User: The target is a bacterial SinR family protein: MTVYCVSYDLNKHGQNYGALYQELKNSFSWAHPLDSTWLISTSESAQQLTNRLRSHLDNNDTLLVIKVTSDYAGWLNQEQWNWLRNNI

The starting minibinder is: SNNYNSREGRRRAKYYIRMVKRLIRDVKRALREGKHLSGEERQELRDILDSAEEELKYLREYLDKPMKKQQLKNLEKMIKRDIKELKEITA

Predicted structure:
């Protein structure tokens, strides 16, 4: 599996985040460490993942998908660190 | 429990291995026989092939490991999505 960091900025007030969240959860594994940032484990390319997430976004929204490597650091709780250790 | 025992885990993994092998065969056939596919469609098929090969690799590595029930459910969903994408490209 490949792990991606997925970050977005949704510009519409009152937008339904539920469909986007369900699509992010439609992955091999996931974590949601920040309000607008997810970690996704999947067999997909970054382009495939972007395509299926974009179907829930408008032209004014921003979406970024970047592959995670072993050189990462942060200030996270133990559950989030355990997820990274088990998935990277 | 959250895990299948080793015998059940192997049986379920072998079932999905057959499903993914069938998918890989079908994608390779589409790449060979798809004379009217655009460059974008061919790249989409290659991405599906790479995804399916990664799924197969994961399943084979897990034949001797405990398999979480949720992981297998997630793999099934991923495989089914790949099949749907193949059908949409080759319809």
């Amino acid at each position: 599996m490949t792990v991606y960091c997925v970050s977005y900025d949704l510009n519409k007030h009152g937008q339904n985040y539920g469909a986007l969240y369900q699509e992010l959860k439609n992955s091999f594994s996931w974590a949601h460490p920040l309000d607008s940032t997810w970690l996704i484990s999947t067999s997909e390319s970054a382009q495939q993942l972007t395509n299926r997430l974009r179907s829930h976004l408008d032209n004014n929204d921003t979406l970024l998908v970047i592959k995670v490597t072993s050189d990462y650091a942060g200030w996270l709780n133990q559950e989030q660190w355990n997820w990274l250790r088990n998935n990277i | 429990s959250n895990n299948y025992n080793s015998r059940e885990g192997r049986r379920r993994a072998k079932y999905y291995i057959r499903m993914v092998k069938r998918l890989i065969r079908d994608v390779k056939r589409a790449l060979r026989e798809g004379k009217h596919l655009s460059g974008e469609e061919r790249q989409e098929l290659r991405d599906i092939l790479d995804s399916a090969e990664e799924e197969l690799k994961y399943l084979r590595e897990y034949l001797d490991k405990p398999m979480k029930k949720q992981q297998l459910k997630n793999l099934e969903k991923m495989i089914k999505r790949d099949i749907k994408e193949l059908k949409e490209i080759t319809a």

All structures and binding outcomes here are computed predictions, not measurements.

If the binder's L is swapped to W at position 75, does binding suffer?

Expert: Yes, predicted binding suffers badly. L75, on binder helix 3, rests against target F28, and with W there the complex has no reliable arrangement. The large ring probably does not fit where leucine does.

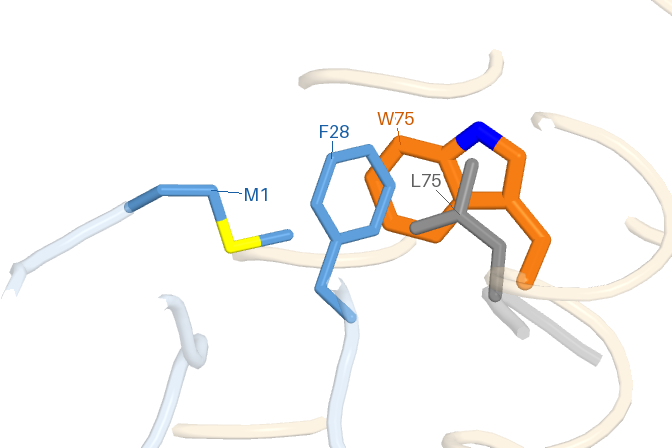
L to W at position 75, with the old side chain gray, the new one orange, and target M1 and F28 blue. Each close-up shows one of several predicted models, with close polar atoms joined by dashes; some don't hold up in repeat predictions, and the text doesn't count them.

User: Does a mutant with E to K at position 54 lose its grip?

Expert: No, its predicted grip tightens. On binder helix 2, E54 hydrogen bonds to the backbone of target M1, whereas K54 bonds to target T2. Both lie against target S43. The longer lysine may reach a more comfortable partner, and this mutant becomes the current lead.

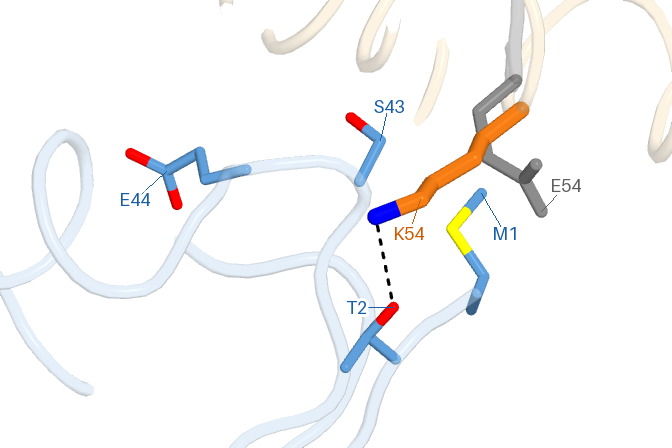
E to K at position 54, with target M1, T2, S43 and E44.

User: Which binds more tightly, the current lead or its mutant with Q to F at position 71?

Expert: The current lead, by prediction. Both side chains sit on helix 3 against target F28. Pairing aromatic rings can be favorable, but here glutamine's flexibility or polar tip seems more useful.

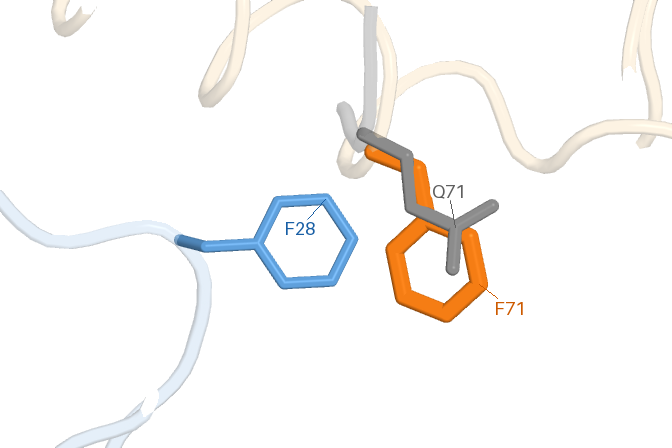
Q to F at position 71, beside target F28.

User: Would R to K at position 81 hurt binding?

Expert: Yes, binding is expected to weaken. K81 on helix 3 keeps the salt bridge to target E44 but loses arginine's contact with target R52, and binder D47 loses its hydrogen bond to target S45. Positive charge alone appears insufficient, perhaps because arginine's broad, flat tip also supplies packing.

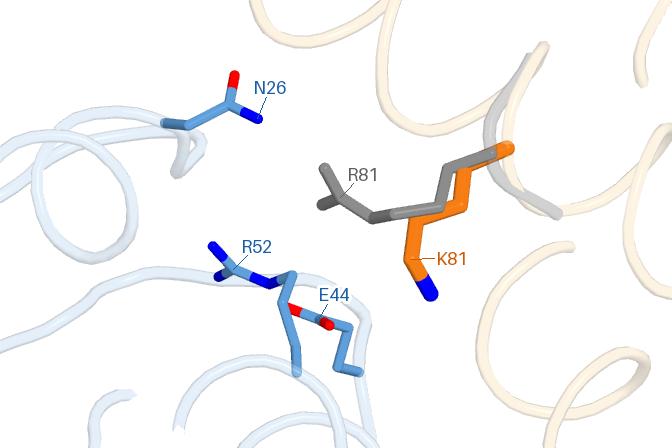
R to K at position 81, with target N26, E44 and R52.

User: Does E to D at position 85 loosen the binder's hold?

Expert: No, the modelled hold stays about the same. E85 on helix 3 hydrogen bonds to target Q48, while the shorter D85 makes no lasting contact, so that bond looks dispensable. The current lead keeps E85.

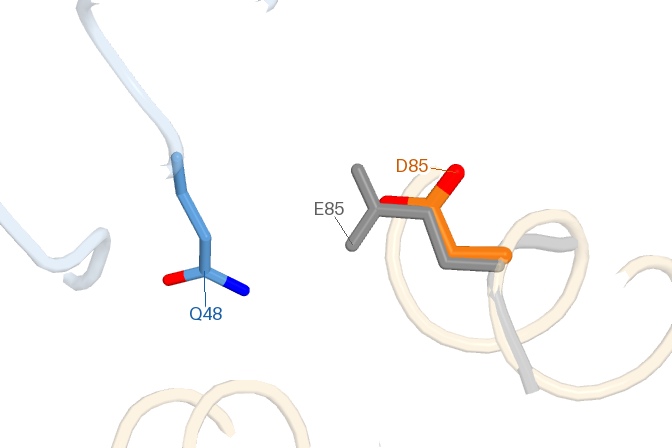
E to D at position 85, with target Q48.

User: Take Y to A at position 58 together with D to N at position 82. Does this mutant or the current lead bind more tightly?

Expert: The mutant is predicted to, and it becomes the current lead with both swaps. On helix 2, Y58 lies against target M1 and F28, while A58 only grazes M1. On helix 3, D82 has no stable partner, but N82 hydrogen bonds to target Q48.

Nearby, binder M67 meets target F28, binder Q71 bonds to that residue's backbone, and binder N74 shifts its backbone bond from target F28 to K25. Binder S51 and M78 lose some packing. This comparison alone cannot credit either swap.

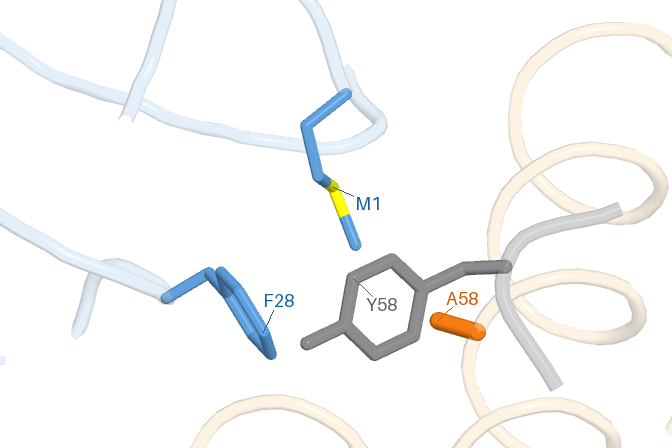
Y to A at position 58, with target M1 and F28.

User: If N goes to I at position 82, does binding suffer?

Expert: Yes, computed binding weakens. Isoleucine's side chain cannot hydrogen bond and only brushes target Q48. Binder S51 also moves its bond from target S43 to Q48. Added packing elsewhere apparently fails to make up for the missing amide.

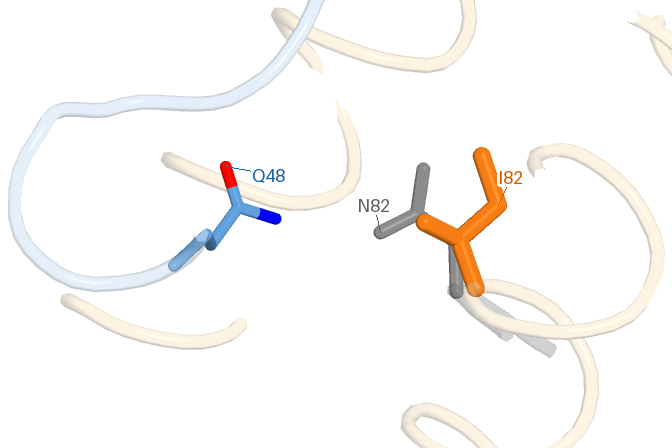
N to I at position 82, with target Q48.

User: Would Y to R at position 15 cost the binder any grip?

Expert: No, its predicted grip is essentially unchanged. Neither residue at this helix 1 position keeps contact with the target, which probably explains the indifference. Y15 stays.

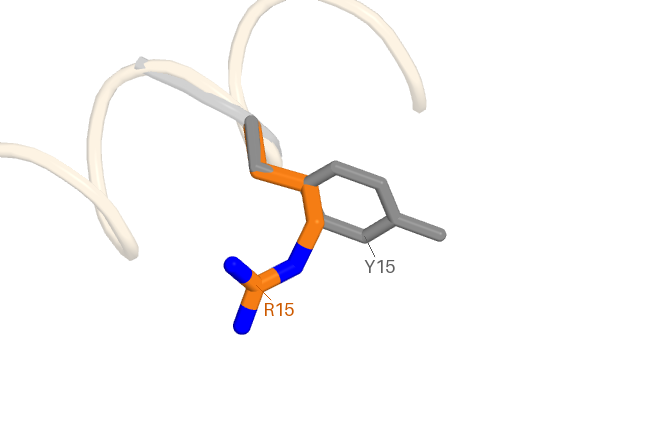
Y to R at position 15, with no target residue close enough to draw.

User: Between the current lead and a mutant with K to E at position 77, which holds more tightly?

Expert: The mutant does in the predictions, making it the current lead. K77 on helix 3 hydrogen bonds to target N26, while E77 has no steady partner. However, binder N74 trades backbone bonds with target K25 and S27 for bonds with N26 and F28, and settles against F28. Removing lysine may free N74 to sit better along this stretch.

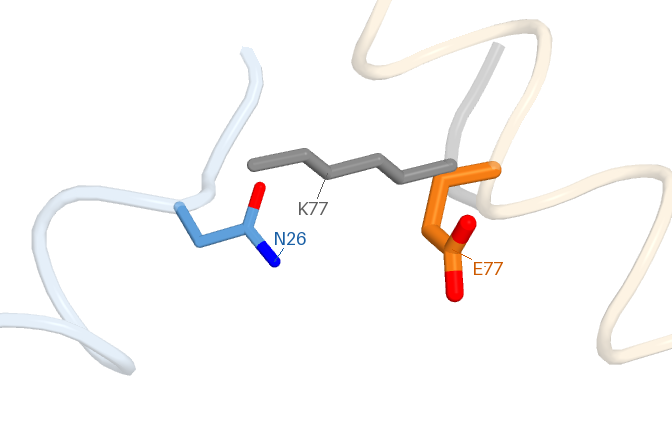
K to E at position 77, with target N26.

User: Is binding harmed by V to A at position 20?

Expert: No, it is expected to hold steady. Neither residue on helix 1 engages the target. Binder M67 loses contact with target F28 at no evident cost, and the swap is not carried forward.

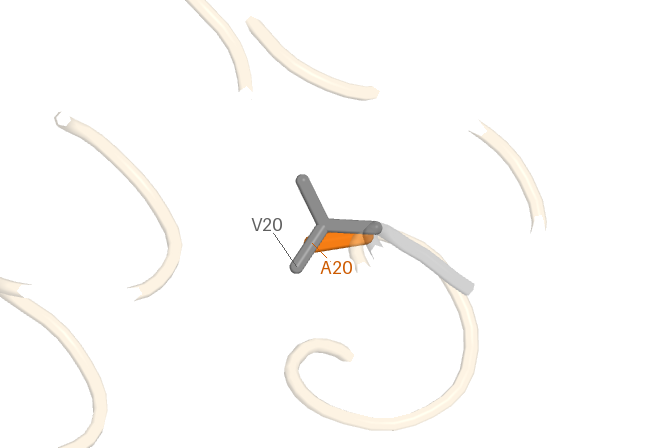
V to A at position 20, with no target residue near enough to show.

User: Does the grip slip with N to D at position 82?

Expert: Yes, the modelled grip loosens sharply. The bond to target Q48 disappears, as do binder Q71's bond and M67's contact with target F28. Aspartate is about asparagine's size, but it is charged and its side chain cannot donate a hydrogen bond. Since A58 remains, this reversal suggests that N82 matters in the earlier paired swap.

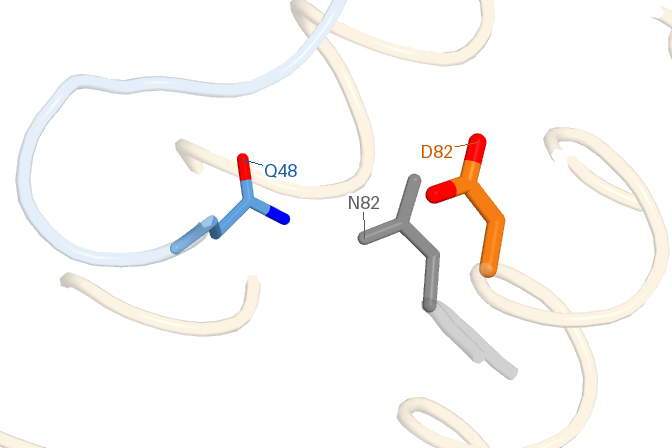
N to D at position 82, with target Q48.

User: And with N to S at position 82, is the mutant or the current lead tighter?

Expert: The current lead, by a wide predicted margin. S82 makes no lasting contact with target Q48, and binder S51 and Q71 lose their bonds to the target backbone. Serine is neutral and polar but probably too short, so this site seems to need both asparagine's reach and its chemistry.

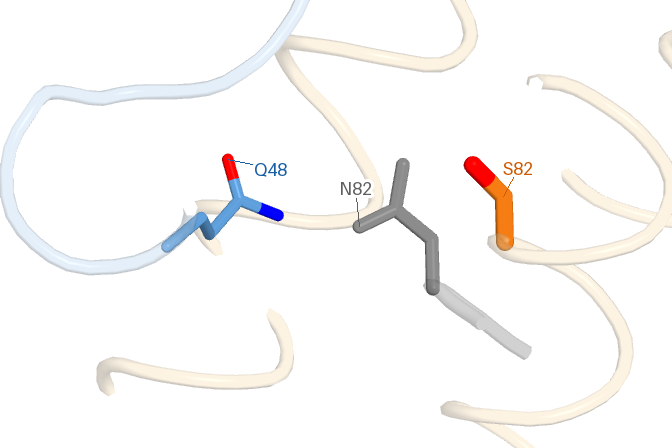
N to S at position 82, with target Q48.

User: Would going back from K to E at position 54 weaken binding?

Expert: No, predicted binding holds steady. E54 bonds to the backbone of target M1 in place of T2 and still lies against target S43. Lysine's earlier advantage does not show in this background, and the contacts do not say why. The current lead keeps K54.

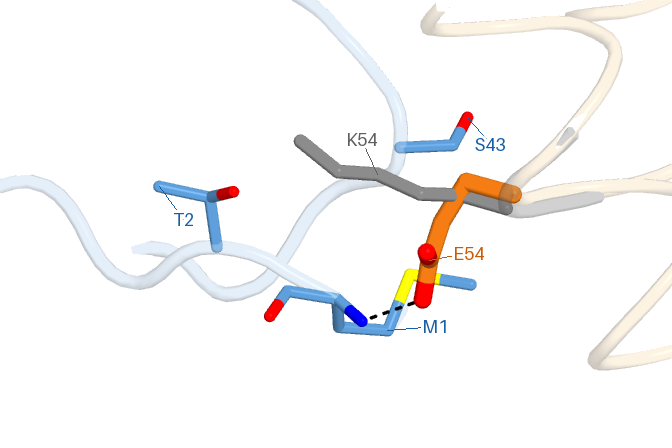
K to E at position 54, with target M1, T2 and S43.

User: Does a mutant with Q to N at position 71 lose grip?

Expert: Yes, its computed grip loosens. N71 still touches target F28 but lacks glutamine's bond to its backbone, and binder M67 loses contact with that residue too. The same amide on a shorter side chain probably cannot span the gap.

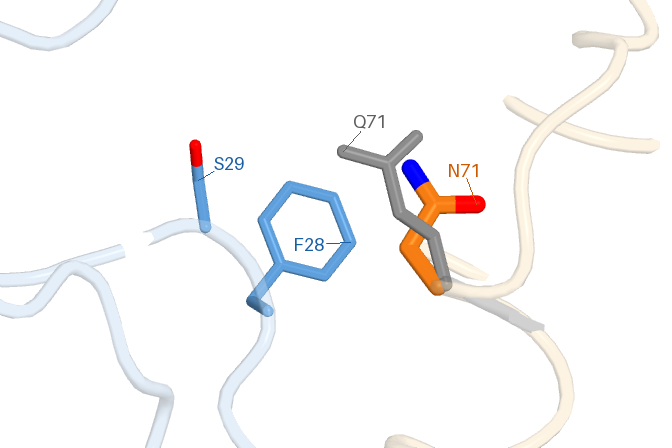
Q to N at position 71, with target F28 and S29.

User: Compare the current lead with a mutant carrying S to Y at position 51 and Q to L at position 70. Which binds better?

Expert: The current lead is predicted to bind far better. Its S51, on helix 2, bonds to the backbone of target S43, while its Q70, on helix 3, has no steady contact. The mutant cannot be placed on the target with confidence. Crowding by tyrosine is a plausible cause, but neither swap is tested alone.

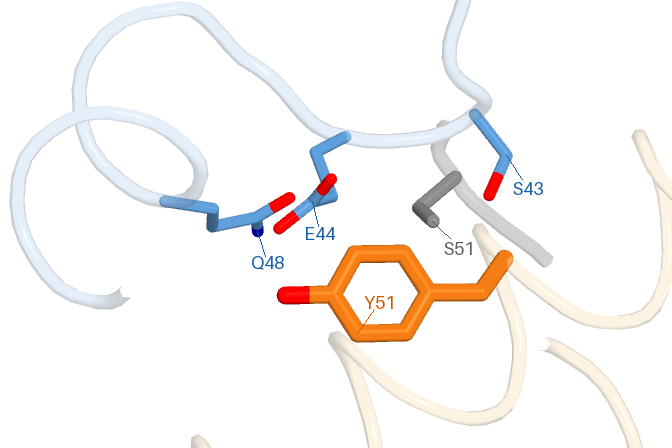
S to Y at position 51, with target S43, E44 and Q48.

User: Does binding suffer with N to Y at position 74?

Expert: Yes, predicted binding falls steeply. N74 on helix 3 bonds to the backbone of target N26 and F28. Y74 still lies along that stretch but bonds to target T42 and S43 instead, while binder N82 loses its bond to target Q48. The ring may push the helix out of position, outweighing its new contacts.

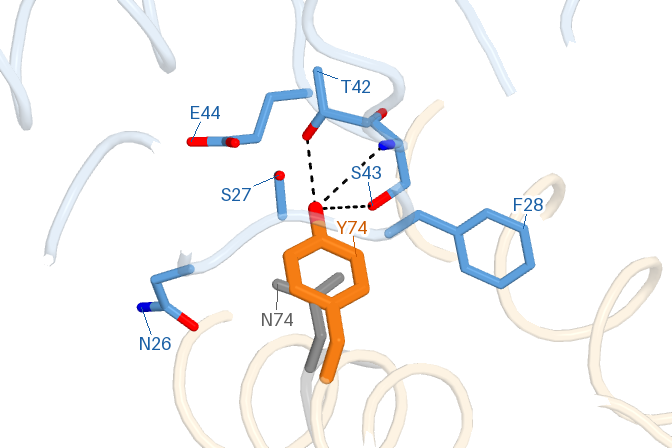
N to Y at position 74, with target N26, S27, F28, T42, S43 and E44.

User: Would E to Y at position 55 loosen the hold?

Expert: Yes, the expected hold is much weaker. E55 on helix 2 nestles against target S43 and hydrogen bonds to it, whereas the mutant has no dependable bound structure. A rigid ring probably fits this polar loop poorly.

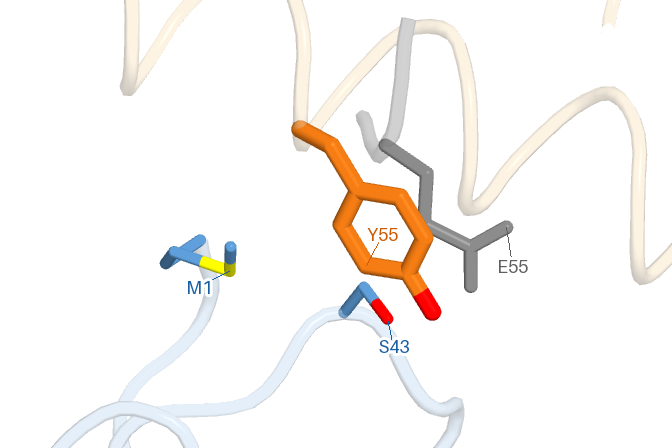
E to Y at position 55, with target M1 and S43.

User: Which is tighter, a mutant with I to T at position 48 or the current lead?

Expert: The current lead, according to the predictions. Either residue on helix 2 only skims target Q48, yet with threonine, binder N74 loses its bond to target N26 and binder N82 its bond to target Q48. Isoleucine may act indirectly, its hydrophobic bulk keeping the binder's helices aligned.

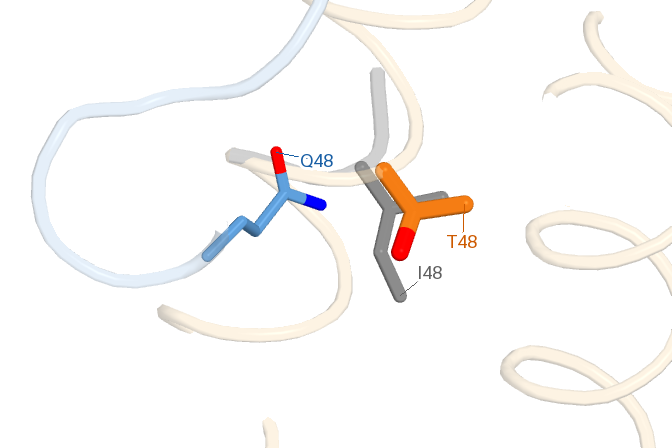
I to T at binder position 48, with target Q48.

User: If Q is swapped to Y at position 71, does binding suffer?

Expert: Yes, modelled binding suffers greatly. Y71 touches target F28 without bonding to its backbone. Binder M67 also leaves target F28, and binder N74 loses its bond to target N26. Since F, N and Y all touch that ring and all fare worse than Q, contact alone appears not to be enough.

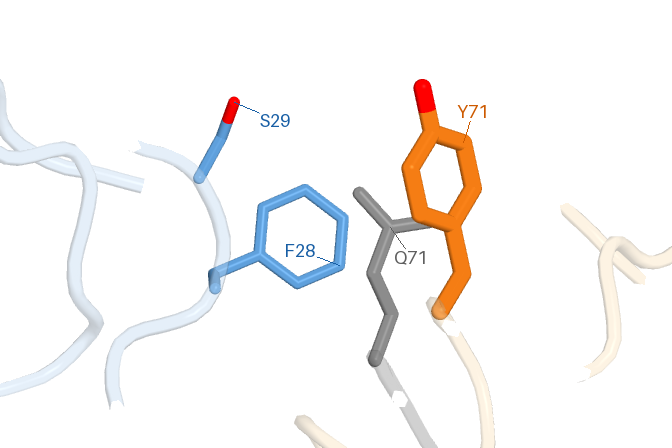
Q to Y at position 71, with target F28 and S29.

User: Which design is best overall, and what does this target want from a binder?

Expert: The best is the current lead, predicted to bind far better than the start, with a confidently modelled interface. It carries E to K at position 54, Y to A at position 58, K to E at position 77 and D to N at position 82.

Its sequence is: SNNYNSREGRRRAKYYIRMVKRLIRDVKRALREGKHLSGEERQELRDILDSAEKELKALREYLDKPMKKQQLKNLEEMIKRNIKELKEITA

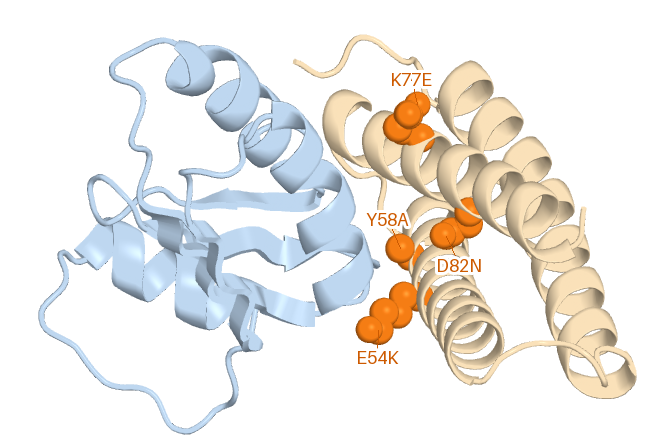
The whole final complex, with the target pale blue, the binder pale orange and side chains that differ from the start as orange spheres.

The predictions favor neutral amides of suitable length along binder helix 3: Q71 for the backbone of target F28, N74 for the backbone of target N26 and F28, and N82 for target Q48. Around them, binder L75 and M67 cover target F28, and binder M78 lies against target E44. R is preferred to K at binder position 81, beside target R52, and E to K at position 77.

On helix 2, they favor polar residues facing the target's loop: D47 for target S45, and the small S51 and flexible E55 for target S43, with hydrophobic I48 as likely support. Binder position 54 accepts K or E in the final background, and positions 15, 20 and 85 tolerate the swaps tried.

They argue against the aromatic swaps tried at binder positions 55, 71, 74 and 75, and possibly 51, against shortening Q71, and against replacing N82 with an acidic, hydrophobic or shorter side chain.